# Designing a nanobody against a DUF2442 domain-containing protein

Target, from Spirochaetia: MIQVIQVLPQDNYDVVIYFNNGVIKKYNVGHLVGKGVFKVLEDKKFYRENCTVLNHTLAWTLDGSYDPEHCIDLDPLVLYQEGVVIQDPLEVRA

Starting nanobody, numbered sequentially along the chain: QVQLVESGGGLVQAEGSLRLSCLVSGDVKRLHLAGWYRQAPGKQREFVARIMALGYIDYADSVRGRFTISKDNSKKTLYLQMGSLQPEDTAVYYCRLVSYNNYWGQGTQVTVSS

Here is the predicted structure of the unmutated complex.
Amino acid sequence: MIQVIQVLPQDNYDVVIYFNNGVIKKYNVGHLVGKGVFKVLEDKKFYRENCTVLNHTLAWTLDGSYDPEHCIDLDPLVLYQEGVVIQDPLEVRA
Amino acid sequence: QVQLVESGGGLVQAEGSLRLSCLVSGDVKRLHLAGWYRQAPGKQREFVARIMALGYIDYADSVRGRFTISKDNSKKTLYLQMGSLQPEDTAVYYCRLVSYNNYWGQGTQVTVSS
């Protein structure tokens, strides 16, 4: 089962996403901003600071509790299918 | 305003062991992606180990089997247990914490004599 194991929020609503199969993808959430439950992402401080992994996927904690029942989360299969494969932005091979 | 402070470095004989600690202070609720890097004189800073939010761990090939990364979220502390140390492990070791922002510690010197 495809699961998200790490996220790194970036500028311009790009998110770097590490999957449990070793694949790394970049996914832009900008098309969601301002729609329904995602309206809170208009606040860039919230977008950057509340971004985390909950429910095995890209999520934002709504109240800072990191409670998996009090978050906004995305379908990890959508992230995997629609994300663009990238190289690890943090790893430097020796 | 996040600060990372490394400790536990020093001088050790080859085949010896050291445990490095990295204390994280400031406005951080959990250690998301955390890691260790090192820089030997005249060389570029290189990756050593990292631990991800769900506990997935990566090691550089040169340290795999000899070093162990771990964390204690309640103490906001990252650790690097270094065993079977060799002179080639001599470097300044830096801890790193990554989310939107990229935080580095000041470094702690590890010197391995033959």

All structures here are modeled, so every effect on binding is a prediction rather than a measurement.

## Mutant 1

The L54→A + Y56→I + Y100→F mutant is predicted to bind worse than the starting design, our first incumbent. In CDR2, A54 trades packing on target V53 for a backbone hydrogen bond with target I5, which I56 still touches. In CDR3, F100 keeps tyrosine's packing but lacks the hydroxyl to bond with target D11. Binder D27 also approaches the like-charged target E49. Either polar change might contribute.

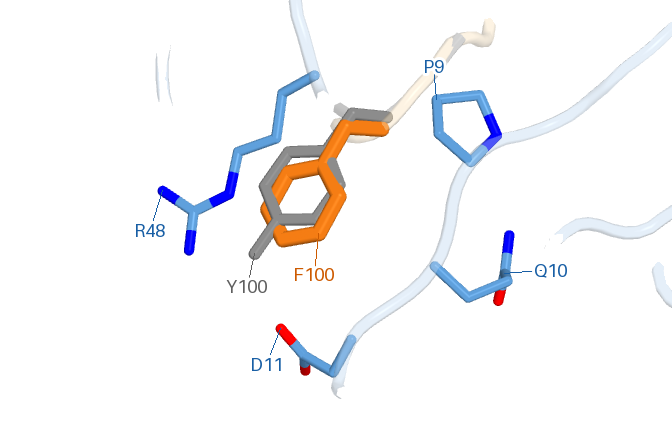
Y100→F, with the old side chain gray, the new one orange, and target P9, Q10, D11 and R48 blue. The close-ups each come from a single predicted structure, whose polar contacts are dashed; the text goes by what most predictions agree on, which may be fewer bonds.

## Mutant 2

Relative to the incumbent, L54→G + Y100→L makes a far poorer predicted binder. No reliable complex emerges. Glycine removes the side chain that covered target I5 and V53, and leucine offers neither the flat ring nor the hydroxyl of Y100, so both contact patches may suffer.

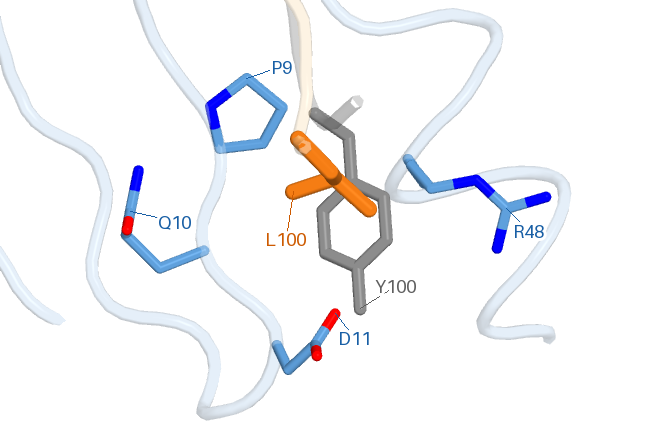
Y100→L beside target P9, Q10, D11 and R48.

## Mutant 3

Benchmarked against the incumbent, M52→I + R96→H ranks far lower for predicted binding. The model cannot place it with confidence. Flexible M52 lies across target I5, Q6 and Y18, where a shorter, β-branched isoleucine may fit badly. R96 in CDR3 only grazes target L90, but its replacement could also matter.

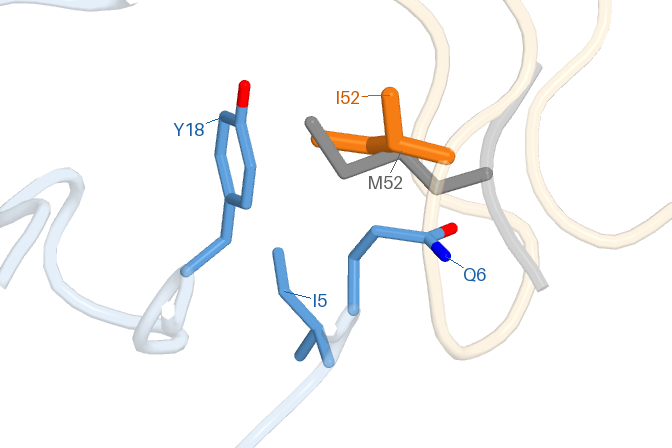
M52→I, overlaid on the earlier pose, with target I5, Q6 and Y18.

## Mutant 4

The L33→H + Y100→W change seems to hurt modeled binding badly. The binding mode becomes uncertain. Histidine brings polarity to a CDR1 position that rests against target Q6 and the hydrophobic L90, while tryptophan replaces Y100's hydroxyl-bearing ring with a bulkier one.

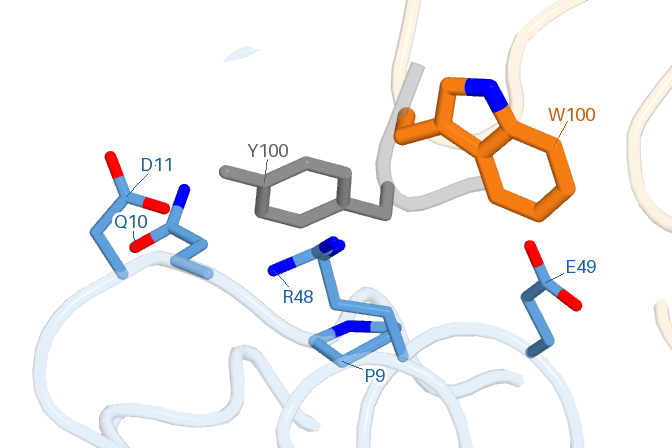
Y100→W among target P9, Q10, D11, R48 and E49.

## Mutant 5

Judged against the incumbent, the predicted hold of L33→F + R96→L on the target is much looser. Both original residues lie near target L90, and greasy replacements might seem suitable there. Yet no dependable pose results, and the earlier contacts do not explain why.

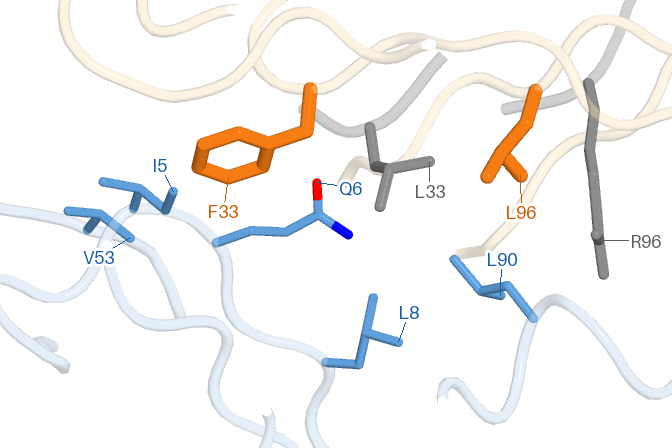
L33→F + R96→L near target I5, Q6, L8, V53 and L90.

## Mutant 6

For L33→R + Y56→Q + S99→N, predicted binding deteriorates sharply. The mutant lacks a trustworthy placement. Arginine may put a charge where leucine met target L90, and glutamine removes a ring from target I5. S99 in CDR3 had only skimmed target L8 and P9.

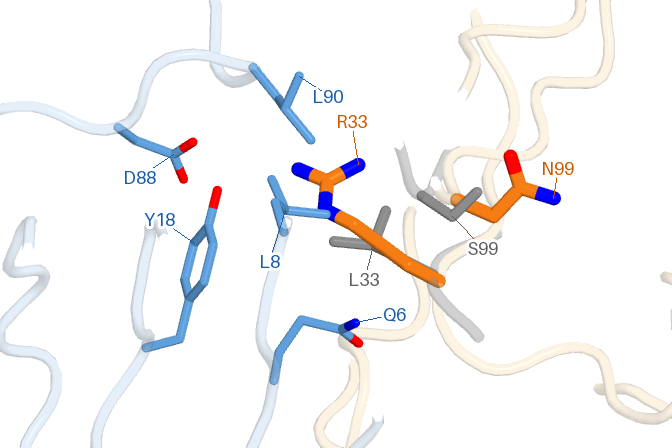
L33→R + S99→N, overlaid on the earlier pose, with target Q6, L8, Y18, D88 and L90.

## Mutant 7

The K29→Y + H32→S + L33→W mutant is expected to bind about as well as the incumbent, which stays. Within CDR1, Y29 retains contact with target Y66, S32 hydrogen-bonds to target Q6, and W33 extends the packing on target Q6 and L90 to V92. The salt bridge from binder R50 to target D88 disappears, perhaps canceling these gains. Position 33 can evidently hold a large ring in this setting, so bulk alone is unlikely to explain mutant 5.

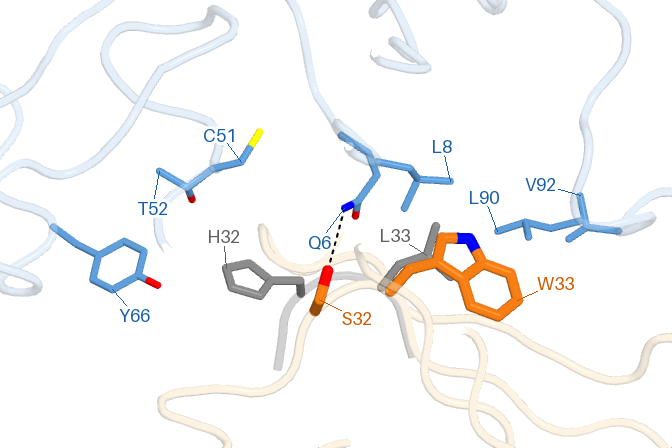
L33→W + H32→S with target Q6, L8, T52, Y66, L90 and V92.

## Mutant 8

Compared with the incumbent, R30→L + S99→P + Y100→F yields a much weaker binder in the model. Its position on the target is unresolved. R30 in CDR1 had leaned on target Y66. Proline restricts the backbone and removes an amide hydrogen, which could disturb how CDR3 presents the neighboring ring.

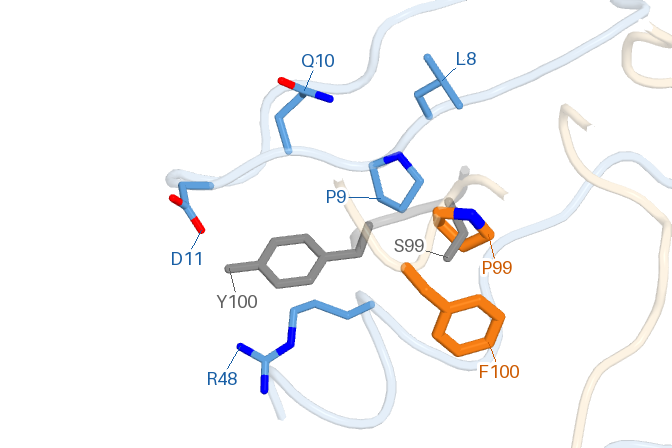
Y100→F + S99→P, overlaid on the earlier pose, with target L8, P9, Q10, D11 and R48.

## Mutant 9

Set against the incumbent, L54→V + S99→P + Y100→R ranks far lower for computed binding. No convincing complex forms. Valine shortens the reach toward target V53, and proline again constrains CDR3. Arginine could pair with target D11, but it might equally be repelled by target R48.

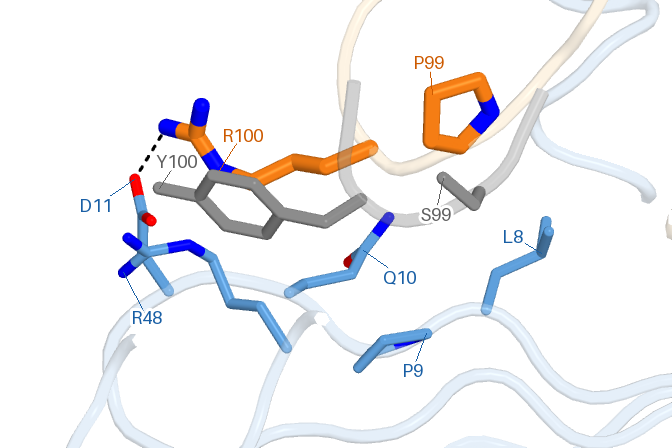
Y100→R + S99→P beside target L8, P9, Q10, D11 and R48.

## Mutant 10

The R30→V + Y56→G + S99→R change appears to harm predicted binding greatly. With the pose in doubt, only the old contacts offer clues. The edits shorten the side chain on target Y66, strip one from target I5, and introduce a long cation near the hydrophobic target L8.

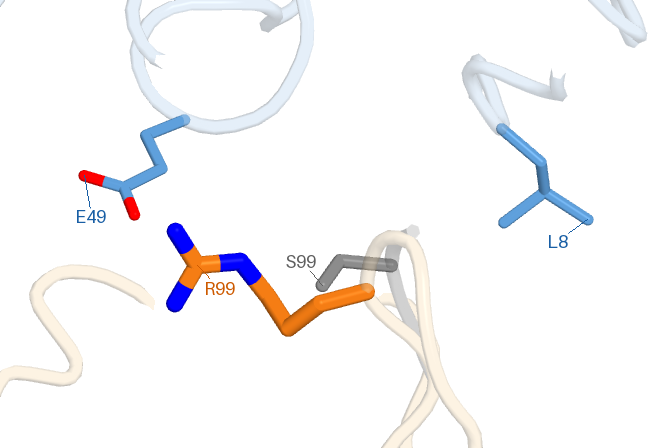
S99→R, overlaid on the earlier pose, with target L8 and E49.

## Mutant 11

Next to the incumbent, L54→E + Y100→N has a far looser modeled grip. E54 still lies on target I5 and V53, but these nonpolar side chains offer its charge no partner. N100 makes a backbone hydrogen bond to target R48 and touches E49, abandoning the strand residues P9, Q10 and D11. Both changes plausibly carry a cost.

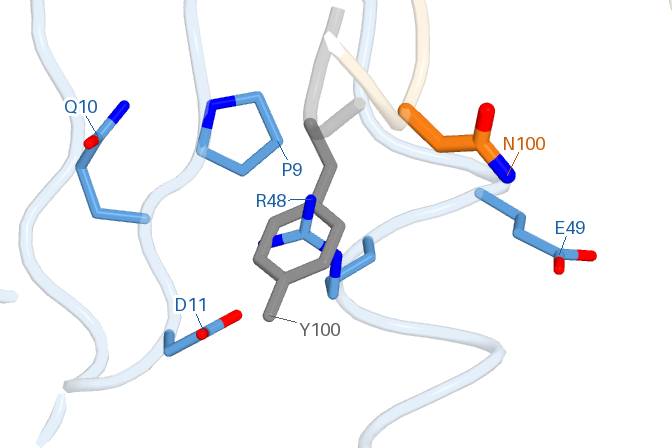
Y100→N with target P9, Q10, D11, R48 and E49.

## Mutant 12

For R30→S + M52→F + L54→A, predicted binding improves, and this mutant becomes the incumbent. F52 covers the same target I5, Q6 and Y18 as methionine, and its rigid ring may suit that strand surface better. A54 forms a backbone-to-backbone hydrogen bond with target I5, binder Y56 gains packing on target N20, and S30 only brushes target Y66. Since L54→A also appears in mutant 1, its value cannot be read apart from its companions.

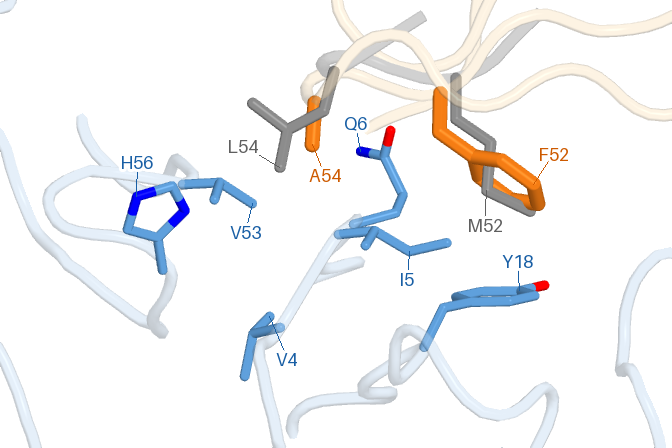
M52→F + L54→A against target I5, Q6, Y18 and V53.

## Mutant 13

The L31→R + H32→A mutant is predicted to bind better still and takes over as incumbent. L31 had no lasting target contact, whereas R31 makes a backbone hydrogen bond to target Q6 and packs on Y66. A32 gives up histidine's contact with target T52, and binder K29 now meets target E49. The smaller residue may let CDR1 settle so that the arginine can engage.

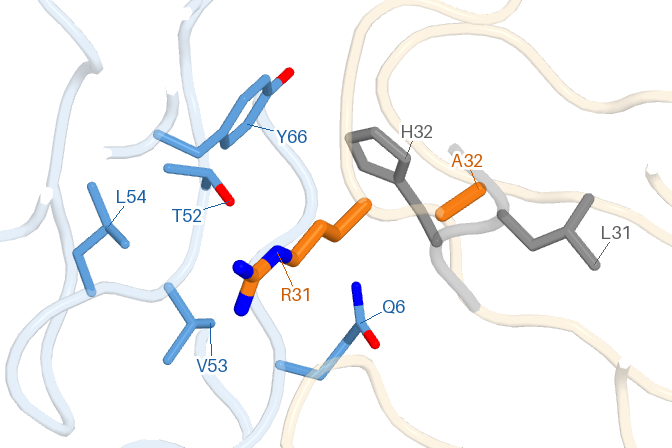
L31→R + H32→A, with the old binder overlaid on the new pose, near target Q6, T52 and Y66.

## Mutant 14

Relative to the incumbent, I57→T + S99→N + Y100→F makes an equivalent predicted binder and is not adopted. Position 57 in CDR2 stays clear of the target, and N99 skims target L8. F100 leaves target P9, Q10 and D11 to lie on the helical R48 and E49, while binder S30 gains hydrogen bonds to the backbone of target E49 and C51. The bond to D11 therefore looks dispensable here, possibly because other contacts compensate.

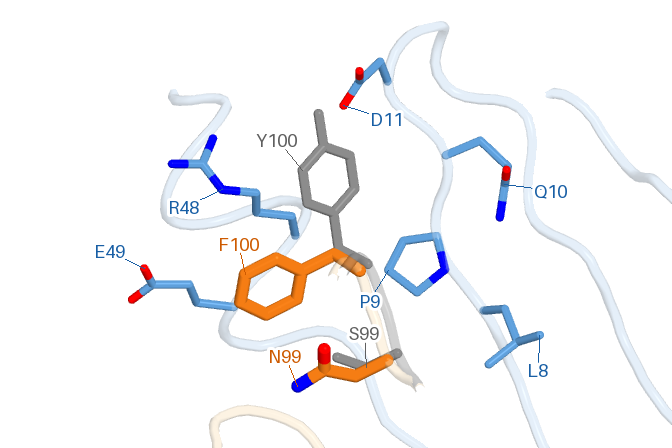
Y100→F + S99→N with target L8, P9, Q10, D11, R48 and E49.

## Mutant 15

Benchmarked against the incumbent, K29→L + L33→I + N101→D ranks higher for predicted binding and replaces it. L33 had by now been packing only on target Q6; I33 also reaches L8 and Y18, suggesting a snugger hydrophobic fit. L29 relinquishes target E49 and Y66, but binder R31 now packs on E49 and hydrogen-bonds to its backbone. D101 in CDR3 makes no persistent contact. The edits share the credit.

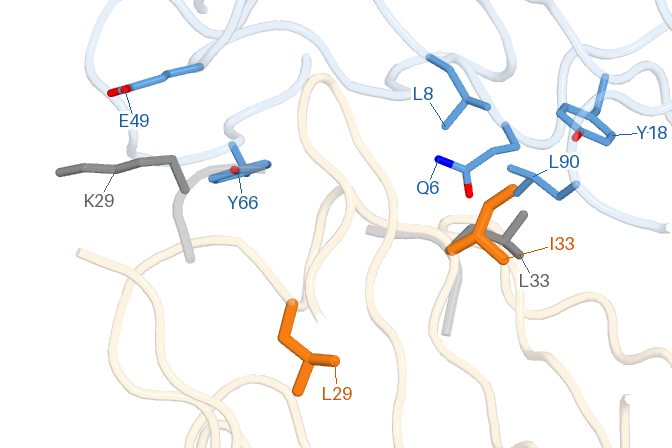
L33→I + K29→L with target Q6, L8, Y18, E49, Y66 and L90.

## Mutant 16

The R96→W + Y100→N change seems to hurt modeled binding severely. W96 packs on target L90, but N100 retains only hydrogen bonds with target R48, losing the ring's broad coverage, as in mutant 11. Binder R31 moves from target E49 to Y66, and S30 loses Y66. The added hydrophobic contact apparently cannot offset these losses.

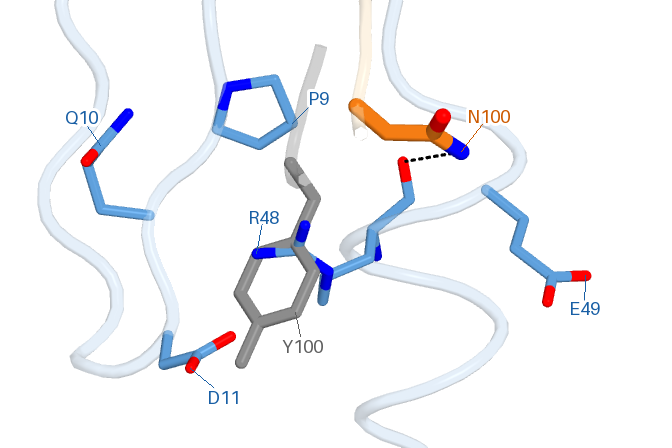
Y100→N beside target P9, Q10, D11, R48 and E49.

## Mutant 17

Judged against the incumbent, the expected hold of D27→A + S30→D + S99→P is far looser. The pose shifts. In CDR1, A27 and D30 both lose target Y66, and R31 exchanges target E49 and T52 for Y66. Binder Y37 and R96 gain hydrogen bonds to the backbone of target L90. Proline in CDR3, or a new negative charge in the loop facing target E49, could drive the rearrangement.

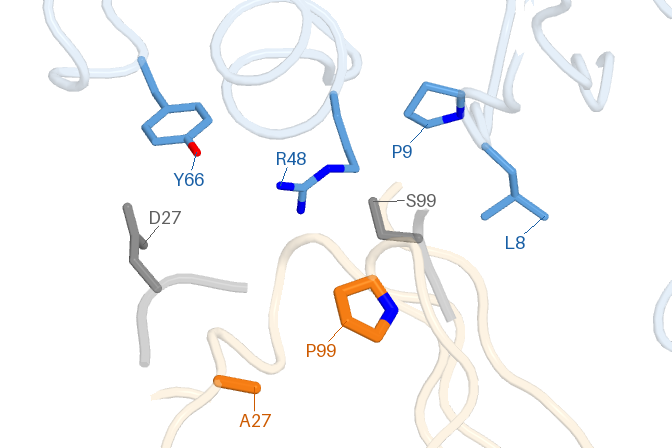
S99→P + D27→A with target L8, P9, R48 and Y66.

## What the target wants from a binder

The best design is mutant 15, which also carries the edits of mutants 12 and 13. Its interface is modeled with confidence, and its predicted binding far exceeds that of the start.

Final sequence: QVQLVESGGGLVQAEGSLRLSCLVSGDVLSRAIAGWYRQAPGKQREFVARIFAAGYIDYADSVRGRFTISKDNSKKTLYLQMGSLQPEDTAVYYCRLVSYDNYWGQGTQVTVSS

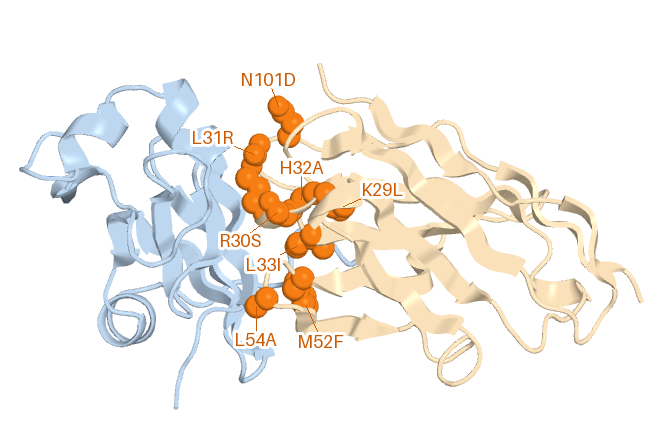
The final complex, with the target pale blue, the binder pale orange, and side chains that differ from the start as orange spheres.

The predictions favor hydrophobic coverage of the target's strands at I5, Q6, L8 and Y18. The binder supplies it through an aromatic F52 and an aliphatic I33, flanked by Y56 and V98. Small A53 and A54 add backbone hydrogen bonds to target Q6 and I5.

Around this core, the models favor a long R31, next to a small A32, reaching target E49 and T52. They also retain S30 on target Y66, the salt bridge from R50 to target D88, and a ring at binder position 100 against target R48. Tyrosine there also bonds to target D11, although phenylalanine can be tolerated.

The predictions discourage proline at binder position 99, nonaromatic residues or tryptophan at 100, polar or charged residues at 33, glutamate at 54, and replacing Y56 or R96. Every mutant combines several edits, so these preferences remain inferences about individual positions.